User: The target is ribosome-binding factor A from Spirochaetota, possibly just one domain, and the binder is a nanobody.

Target: MAENIRLRRVESSIQNEIGMMILRQMIKDPRVTETMTVTRVEVSKDIAYAKVYISSLAGEHSLEEGVQALNHAAGFIQARVARQIKTKNTPKLRFFEDHSIELGVEMTRKLEELDR

Starting nanobody: EVQLVESGGGLVQAGESLRLSCAASGSILFALLVGWYRQPPGKQREGVAAILLQRIIIYAESVKGRFAISKANAKNTVYLQMNSLRPEDTAVYYCKVIYRGKEYWGQGTQVTVSS

A model of the two together, with the target as the first chain:
């Protein structure tokens, strides 16, 4: 119970920090656009590593290329996260594609076209 | 096609509160991003708070615990409650929406916090 709450707090902090880094264009790689977002973070029990799931809010860039860029910048991102969350251990980051949002966007678009 | 109009800015003293509103001309129920950005004097526009995927709320570290973003879907309105305001919060505040793959911005509302 307490361990799950702690892990969820760490996950939320990482999601918030990386999400804001993307919104502020702090990652200097053109493959990372401000329309990408963190959908989920999974932190290991020992807080040694984290899986960070990324979706695209708009379709102007390949999600695959964006995720590759984020993984290339993982050390820079980890250092920024470590400064902000001030935990004893900062997890190593790996970034993964999450395609579920693309399906939801298309369904929403179709529903709105039927309504007008 | 979404038009955004911010309101609620003004001149206040440090420690006071303001509530910003962003009225949208169309439905924001399915917007994948609704957010607030600010441009301090002589600086670049920076993200302040956002609601992503209608459920994930994020804040800049400098406003965490003092600001709260919310939305009222029935009113097509996004809010930013700003408490414990500091002179460093002085900026033009803009709302942004990403809807159906397009970005929409408001015209901005000035917030000035005097010491």
């Amino acid at each position: 119970m307490a361990e799950n709450i702690r892990l969820r707090r760490v996950e939320s902090s990482i999601q918030n920090e990386i999400g804001m880094m993307i919104l502020r264009q702090m990652i200097k790689d053109p493959r990372v656009t401000e329309t990408m977002t963190v959908t989920r973070v999974e932190v290991s029990k020992d807080i040694a590593y984290a899986k960070v799931y990324i979706s695209s809010l708009a379709g102007e860039h390949s999600l695959e290329e964006g995720v590759q860029a984020l993984n290339h910048a993982a050390g820079f991102i980890q250092a920024r996260v470590a400064r902000q969350i001030k935990t004893k251990n900062t997890p190593k980051l790996r970034f993964f594609e999450d395609h579920s949002i693309e399906l939801g966007v298309e369904m929403t678009r179709k529903l709105e076209e039927l309504d007008r | 096609e979404v038009q955004l109009v911010e309101s609620g800015g003004g001149l206040v003293q440090a420690g006071e509160s303001l509530r910003l509103s962003c009225a949208a001309s169309g439905s924001i129920l399915f917007a994948l991003l609704v957010g607030w950005y600010r441009q301090p004097p002589g600086k670049q526009r920076e993200g302040v708070a956002a609601i992503l995927l209608q459920r994930i709320i994020i804040y800049a570290e400098s406003v965490k615990g003092r600001f709260a973003i919310s939305k009222a879907n029935a009113k097509n309105t996004v809010y930013l409650q700003m408490n414990s305001l500091r002179p460093e919060d002085t900026a033009v505040y803009y709302c942004k929406v990403i809807y159906r793959g397009k970005e929409y911005w408001g015209q901005g509302t000035q917030v000035t916090v005097s010491s």

Where is the site?

Advisor: It spans target helix residues including N16, G19, M20, L23, R24 and I101, strand residues T37 to T39, and loop residues E34, T35 and L57. Numbering is sequential along each chain, not by an antibody scheme. All structures and outcomes here are computed, not measured.

User: Each step alters the baseline, the best nanobody so far. What does L53->S in CDR2 do?

Advisor: The starting design has no reliable placement, so L53 has no known partners. Predicted affinity decreases. The variant is also unplaced, leaving no contacts to explain why.

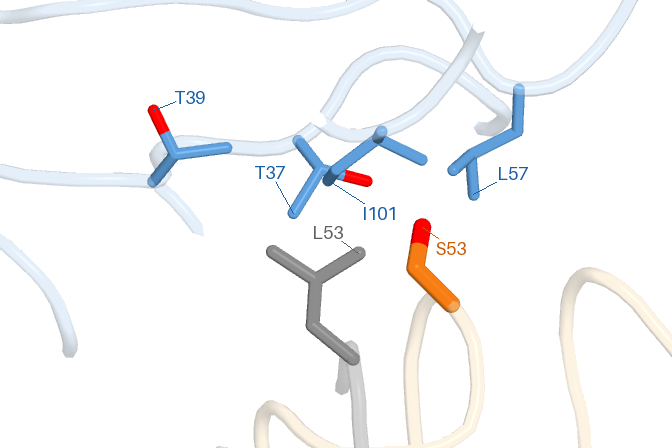
L53->S near target T37, T39, L57 and I101, with the old side chain gray, the new one orange and target residues blue. Each close-up shows one of several predicted models, with close polar atoms joined by dashes; only those that persist from model to model count as bonds in the text.

User: And L33->Y + I56->Q + Y59->N?

Advisor: These CDR1 and CDR2 residues have no defined partners either. The combination ranks worse. It remains unplaced, and no single replacement can be blamed.

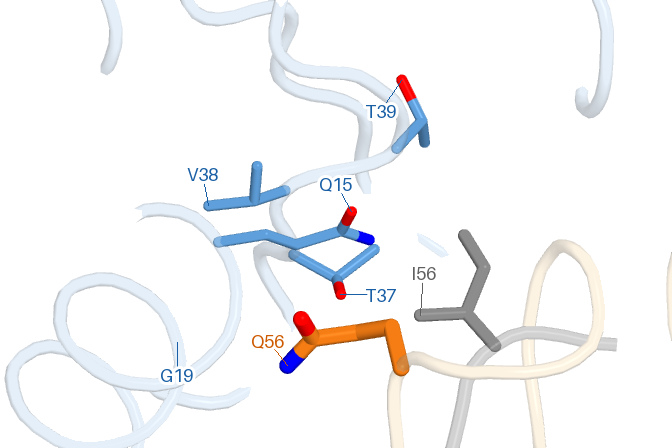
I56->Q near target Q15, G19 and T37 to T39.

User: What about G101->S in CDR3?

Advisor: The glycine has no established contacts. Predicted affinity increases, and this becomes the baseline. The nanobody now has a defined position, with S101 grazing target A58. So light a contact explains little; serine may instead restrict the loop's flexibility.

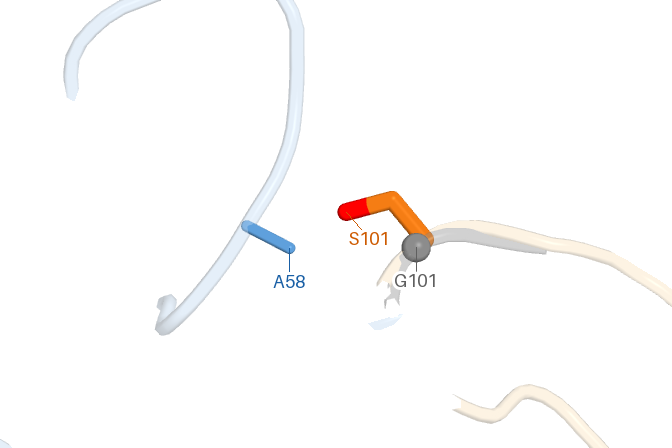
G101->S near target A58, with the designs superimposed.

User: How does L52->F fare?

Advisor: L52, in CDR2, rests against target T37. The replacement is predicted to weaken binding sharply. The placement becomes uncertain, perhaps because a rigid ring cannot fit where leucine meets the strand.

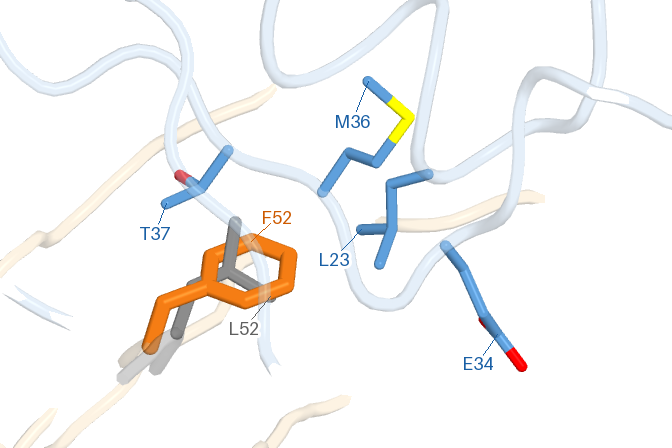
L52->F near target L23, E34, M36 and T37.

User: And Y99->L?

Advisor: This CDR3 tyrosine brushes target E112. Leucine is expected to hurt. It makes no consistent target contact, so tyrosine's reach may matter, although the lost contact is marginal.

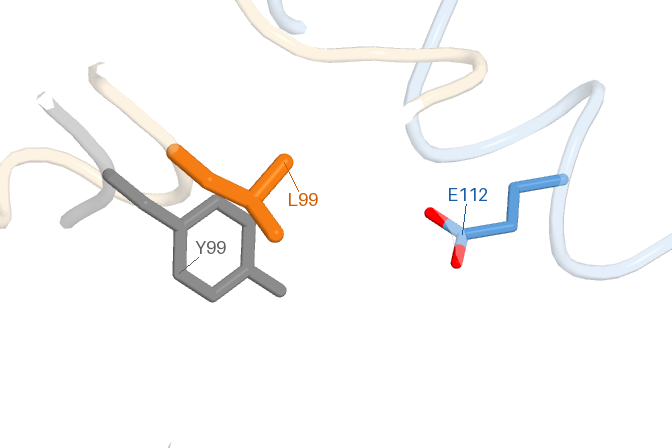
Y99->L near target E112.

User: What happens with I58->F?

Advisor: I58, in CDR2, nestles against target N16, G19, M20 and L23. The variant ranks far worse. It has no dependable placement. Lacking a side chain, G19 probably leaves a shallow hollow on the helix that suits isoleucine better than a ring.

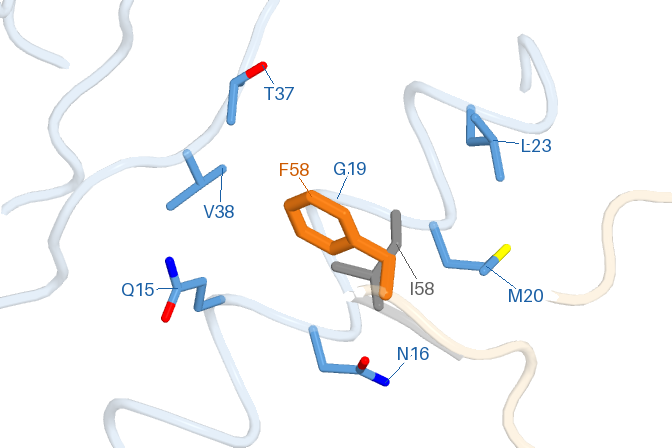
I58->F, overlaid on the baseline, near target N16, G19, M20 and L23.

User: And A50->G?

Advisor: A50, in CDR2, touches target L23. With glycine, the nanobody is much less likely to bind, by the model. Its position becomes unclear; removing the methyl group may leave a gap and loosen the binder's strand.

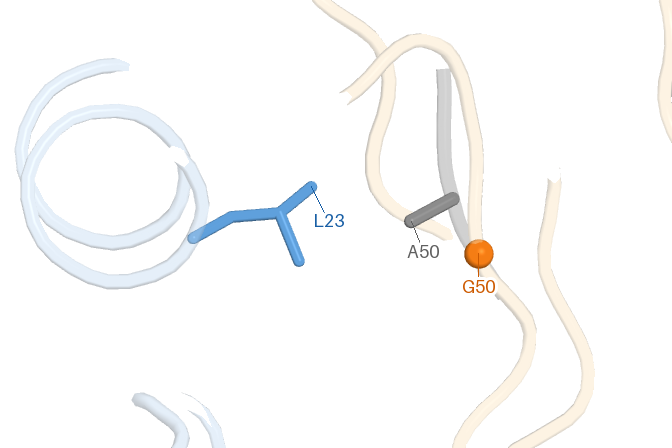
A50->G near target L23.

User: What does Y59->L do?

Advisor: Y59, in CDR2, hydrogen-bonds through its backbone to target N16. Leucine is expected to help and is carried forward. The same backbone bond persists, so the contacts do not explain the gain.

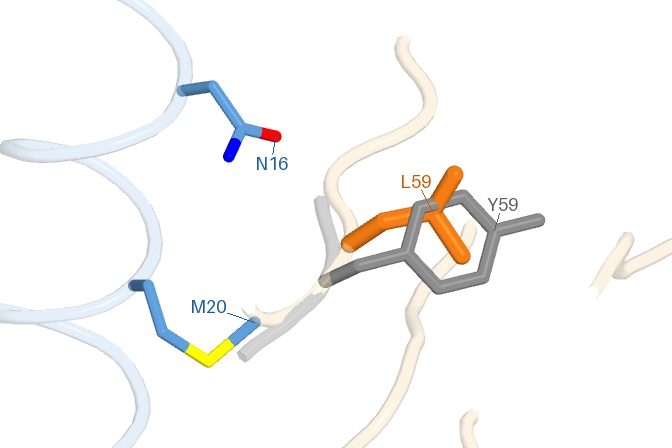
Y59->L near target N16 and M20.

User: How about I98->E?

Advisor: I98, in CDR3, lies against target E34 and T35. Predicted affinity decreases greatly. No reliable placement remains, plausibly because glutamate trades a nonpolar surface for a negative charge beside E34.

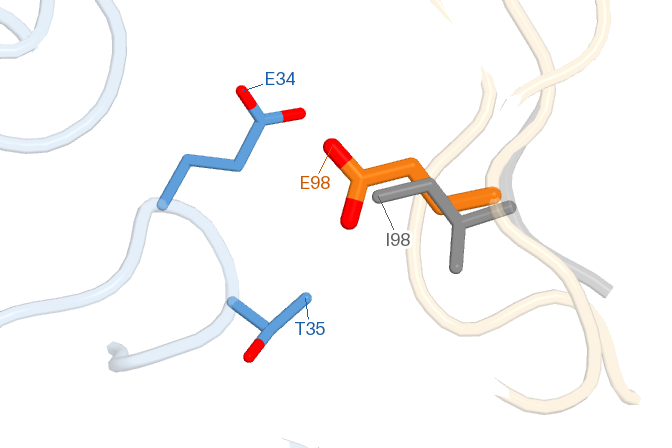
I98->E, overlaid on the baseline, near target E34 and T35.

User: And R100->Y?

Advisor: This CDR3 arginine leans on target E112. The variant ranks worse. Tyrosine meets target L57 and A58 instead, which may not compensate for losing a positive charge near the glutamate.

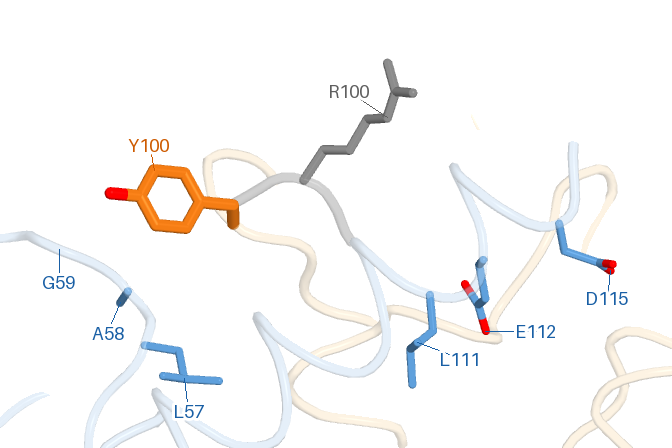
R100->Y near target L57, A58 and E112.

User: What about F30->W?

Advisor: F30, in CDR1, contacts target T108. Tryptophan is predicted to weaken binding. It reaches target T108, L111 and E112, while binder Y99 also settles against E112. However, binder R100 now meets target R116, and repulsion between these positive charges may offset the added contact.

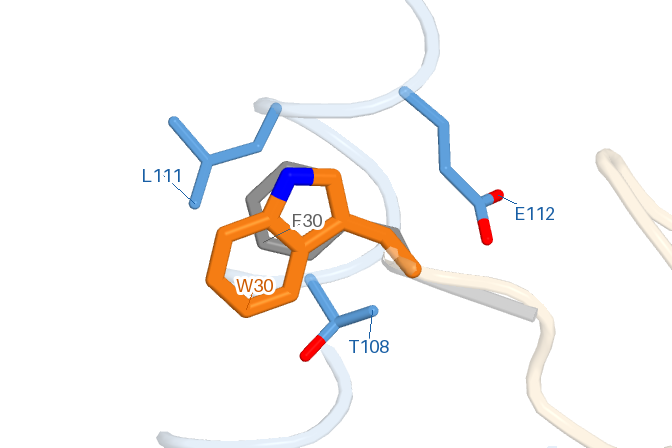
F30->W near target T108, L111 and E112.

User: And A50->W?

Advisor: The alanine still sits against target L23. Tryptophan is expected to hurt badly. The model cannot settle on a placement, probably because of crowding. Together with the glycine result, this suggests room for a methyl group and a need to fill it.

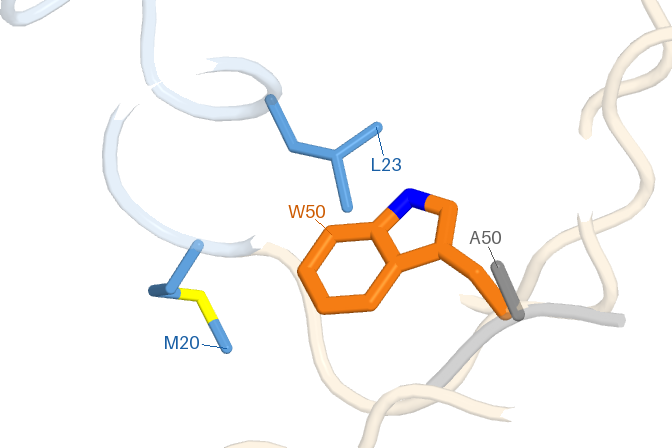
A50->W near target M20 and L23.

User: How does L32->Y + A50->Y + L52->Y fare?

Advisor: Binder L32, in CDR1, touches target L57, while A50 meets target L23 and L52 meets target T37. Predicted affinity decreases steeply. The placement is lost. Crowding would fit the earlier results with rings at 50 and 52, but the individual effects cannot be separated.

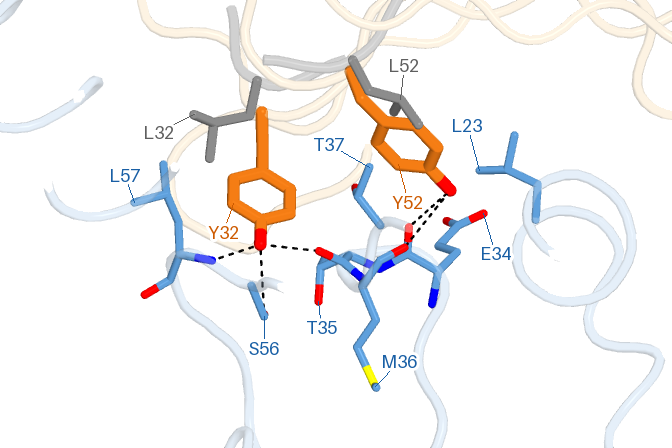
L32->Y and L52->Y near target L23, T35, T37 and L57.

User: What about L32->N?

Advisor: The leucine's partner is target L57. This variant ranks better and becomes the baseline. Asparagine keeps that contact and adds target T35. Its amide may suit this partly polar spot, although no hydrogen bond is evident.

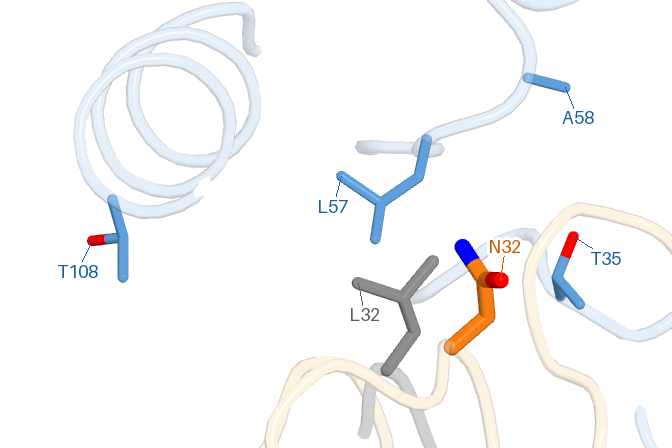
L32->N near target T35, L57, A58 and T108.

User: What does I58->F do on this baseline?

Advisor: Here I58 rests on target G19, M20 and L23. The nanobody is far less likely to bind, by the model. The placement again becomes uncertain, reinforcing the inference that a ring fits this helix surface poorly.

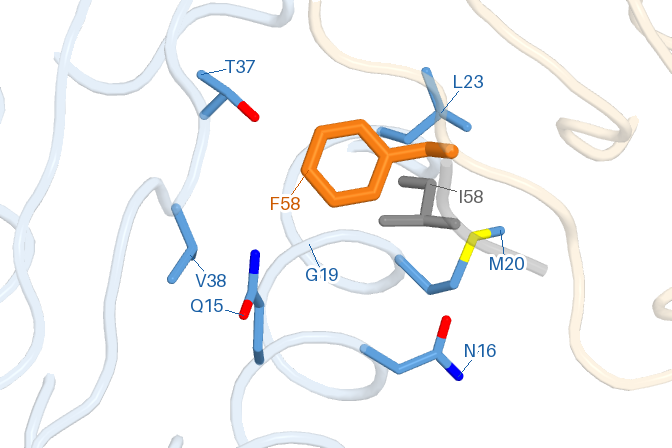
I58->F near target G19, M20 and L23.

User: And L59->M?

Advisor: L59 makes the backbone hydrogen bond to target N16. Predicted affinity is essentially unchanged, so leucine stays. Methionine preserves the bond, and binder Y99 gains contact with target E112. An interaction made through the backbone probably leaves latitude in the side chain.

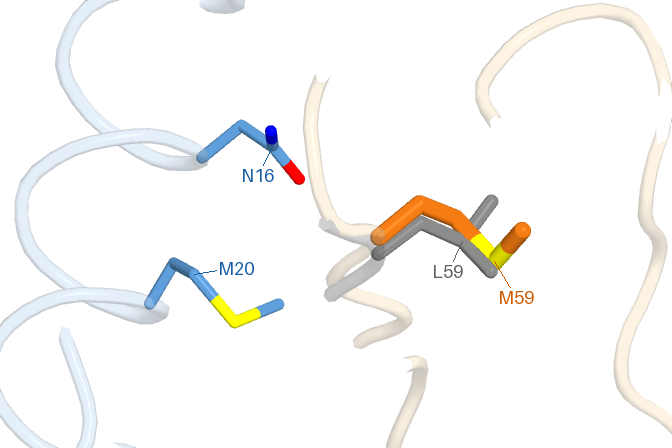
L59->M near target N16 and M20.

User: What happens with L53->V + I58->W + K96->S?

Advisor: Binder L53 touches target T37, L57 and I101, and I58 covers target G19, M20 and L23. K96, in CDR3, forms a salt bridge with target E34. The combination ranks far worse. It has no trustworthy placement. Shorter reach at 53, bulk at 58 and the lost charge pair could each contribute.

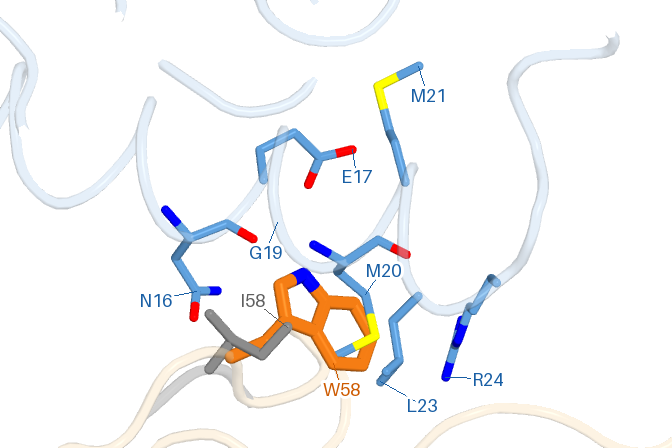
I58->W, overlaid on the baseline, near target G19, M20 and L23.

User: And F30->S + I57->R + L59->Y?

Advisor: Binder F30 lies against target T108 and E112. In CDR2, I57 skims target N16, and L59 bonds to it through the backbone. The set is predicted to strengthen binding and becomes the baseline. S30 has no lasting target contact, R57 only grazes N16, and Y59 keeps the backbone bond. These contacts do not explain the gain, and no replacement can be credited alone.

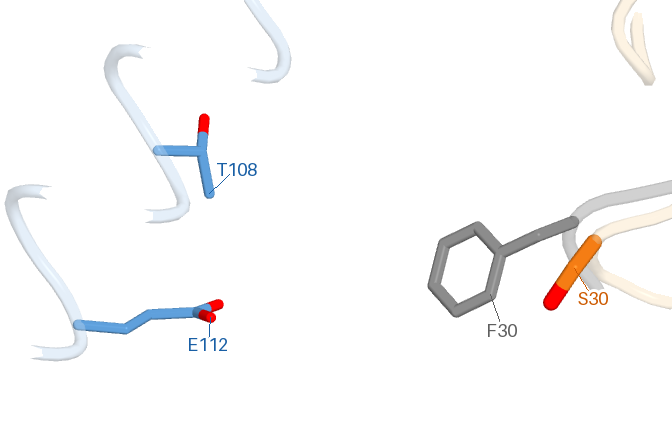
F30->S near target T108 and E112.

User: What about R57->E + I58->Y + Y59->N?

Advisor: Binder R57 lightly touches target N16, I58 sits against target N16, G19, M20 and L23, and Y59 supplies the backbone bond. Predicted affinity decreases markedly. The placement is unresolved. A ring at 58 is a plausible cause given the phenylalanine results, but the other replacements may contribute.

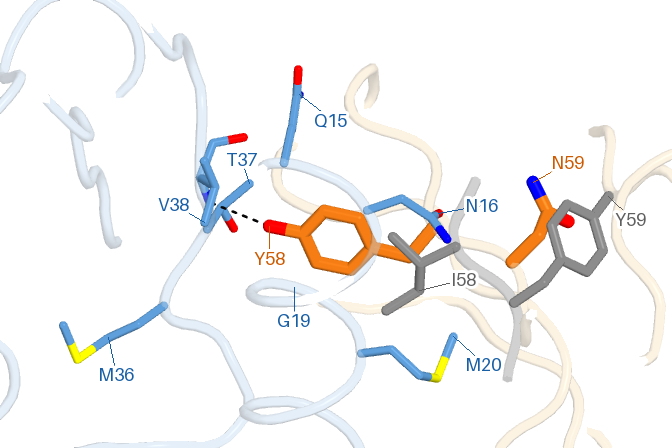
I58->Y and Y59->N near target N16, G19 and M20.

User: Which design is best overall?

Advisor: The one carrying F30->S + L32->N + I57->R + G101->S, with position 59 back at its original tyrosine. It ranks far better than the start, and its predicted interface is confident.

Final nanobody: EVQLVESGGGLVQAGESLRLSCAASGSILSANLVGWYRQPPGKQREGVAAILLQRIRIYAESVKGRFAISKANAKNTVYLQMNSLRPEDTAVYYCKVIYRSKEYWGQGTQVTVSS

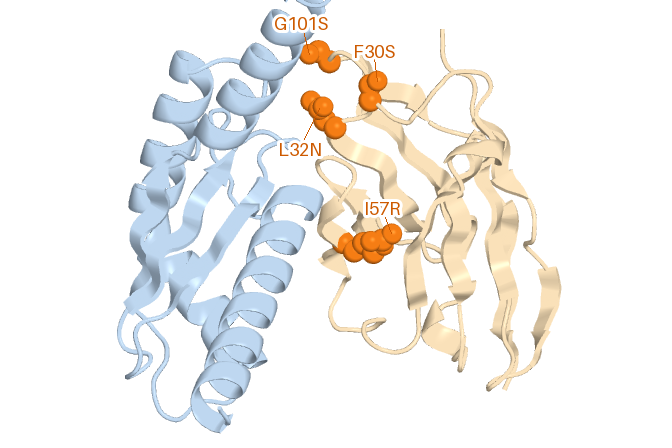
The final complex, with the target pale blue, the binder pale orange and side chains that differ from the start as orange spheres.

User: What does this target want from a binder?

Advisor: The predictions favor closely fitting aliphatic side chains at the center: binder I58 against target N16, G19, M20 and L23, A50 against L23, L52 and L53 against T37, and I98 against E34 and T35.

Polar interactions surround them. Binder K96 and framework Y37 engage target E34 through a salt bridge and a hydrogen bond. Framework E46 forms a salt bridge with target R24, which also bonds to the binder's G47 backbone. None of these is tested alone. Binder position 59 holds target N16 through its backbone, whether it is tyrosine, leucine or methionine.

Elsewhere on the binder, the predictions favor asparagine at 32, serine at 101, and keeping Y99 and R100. They disfavor aromatic rings at 50, 52 and 58, glycine at 50, tryptophan at 30, and a negative charge at 98, beside target E34.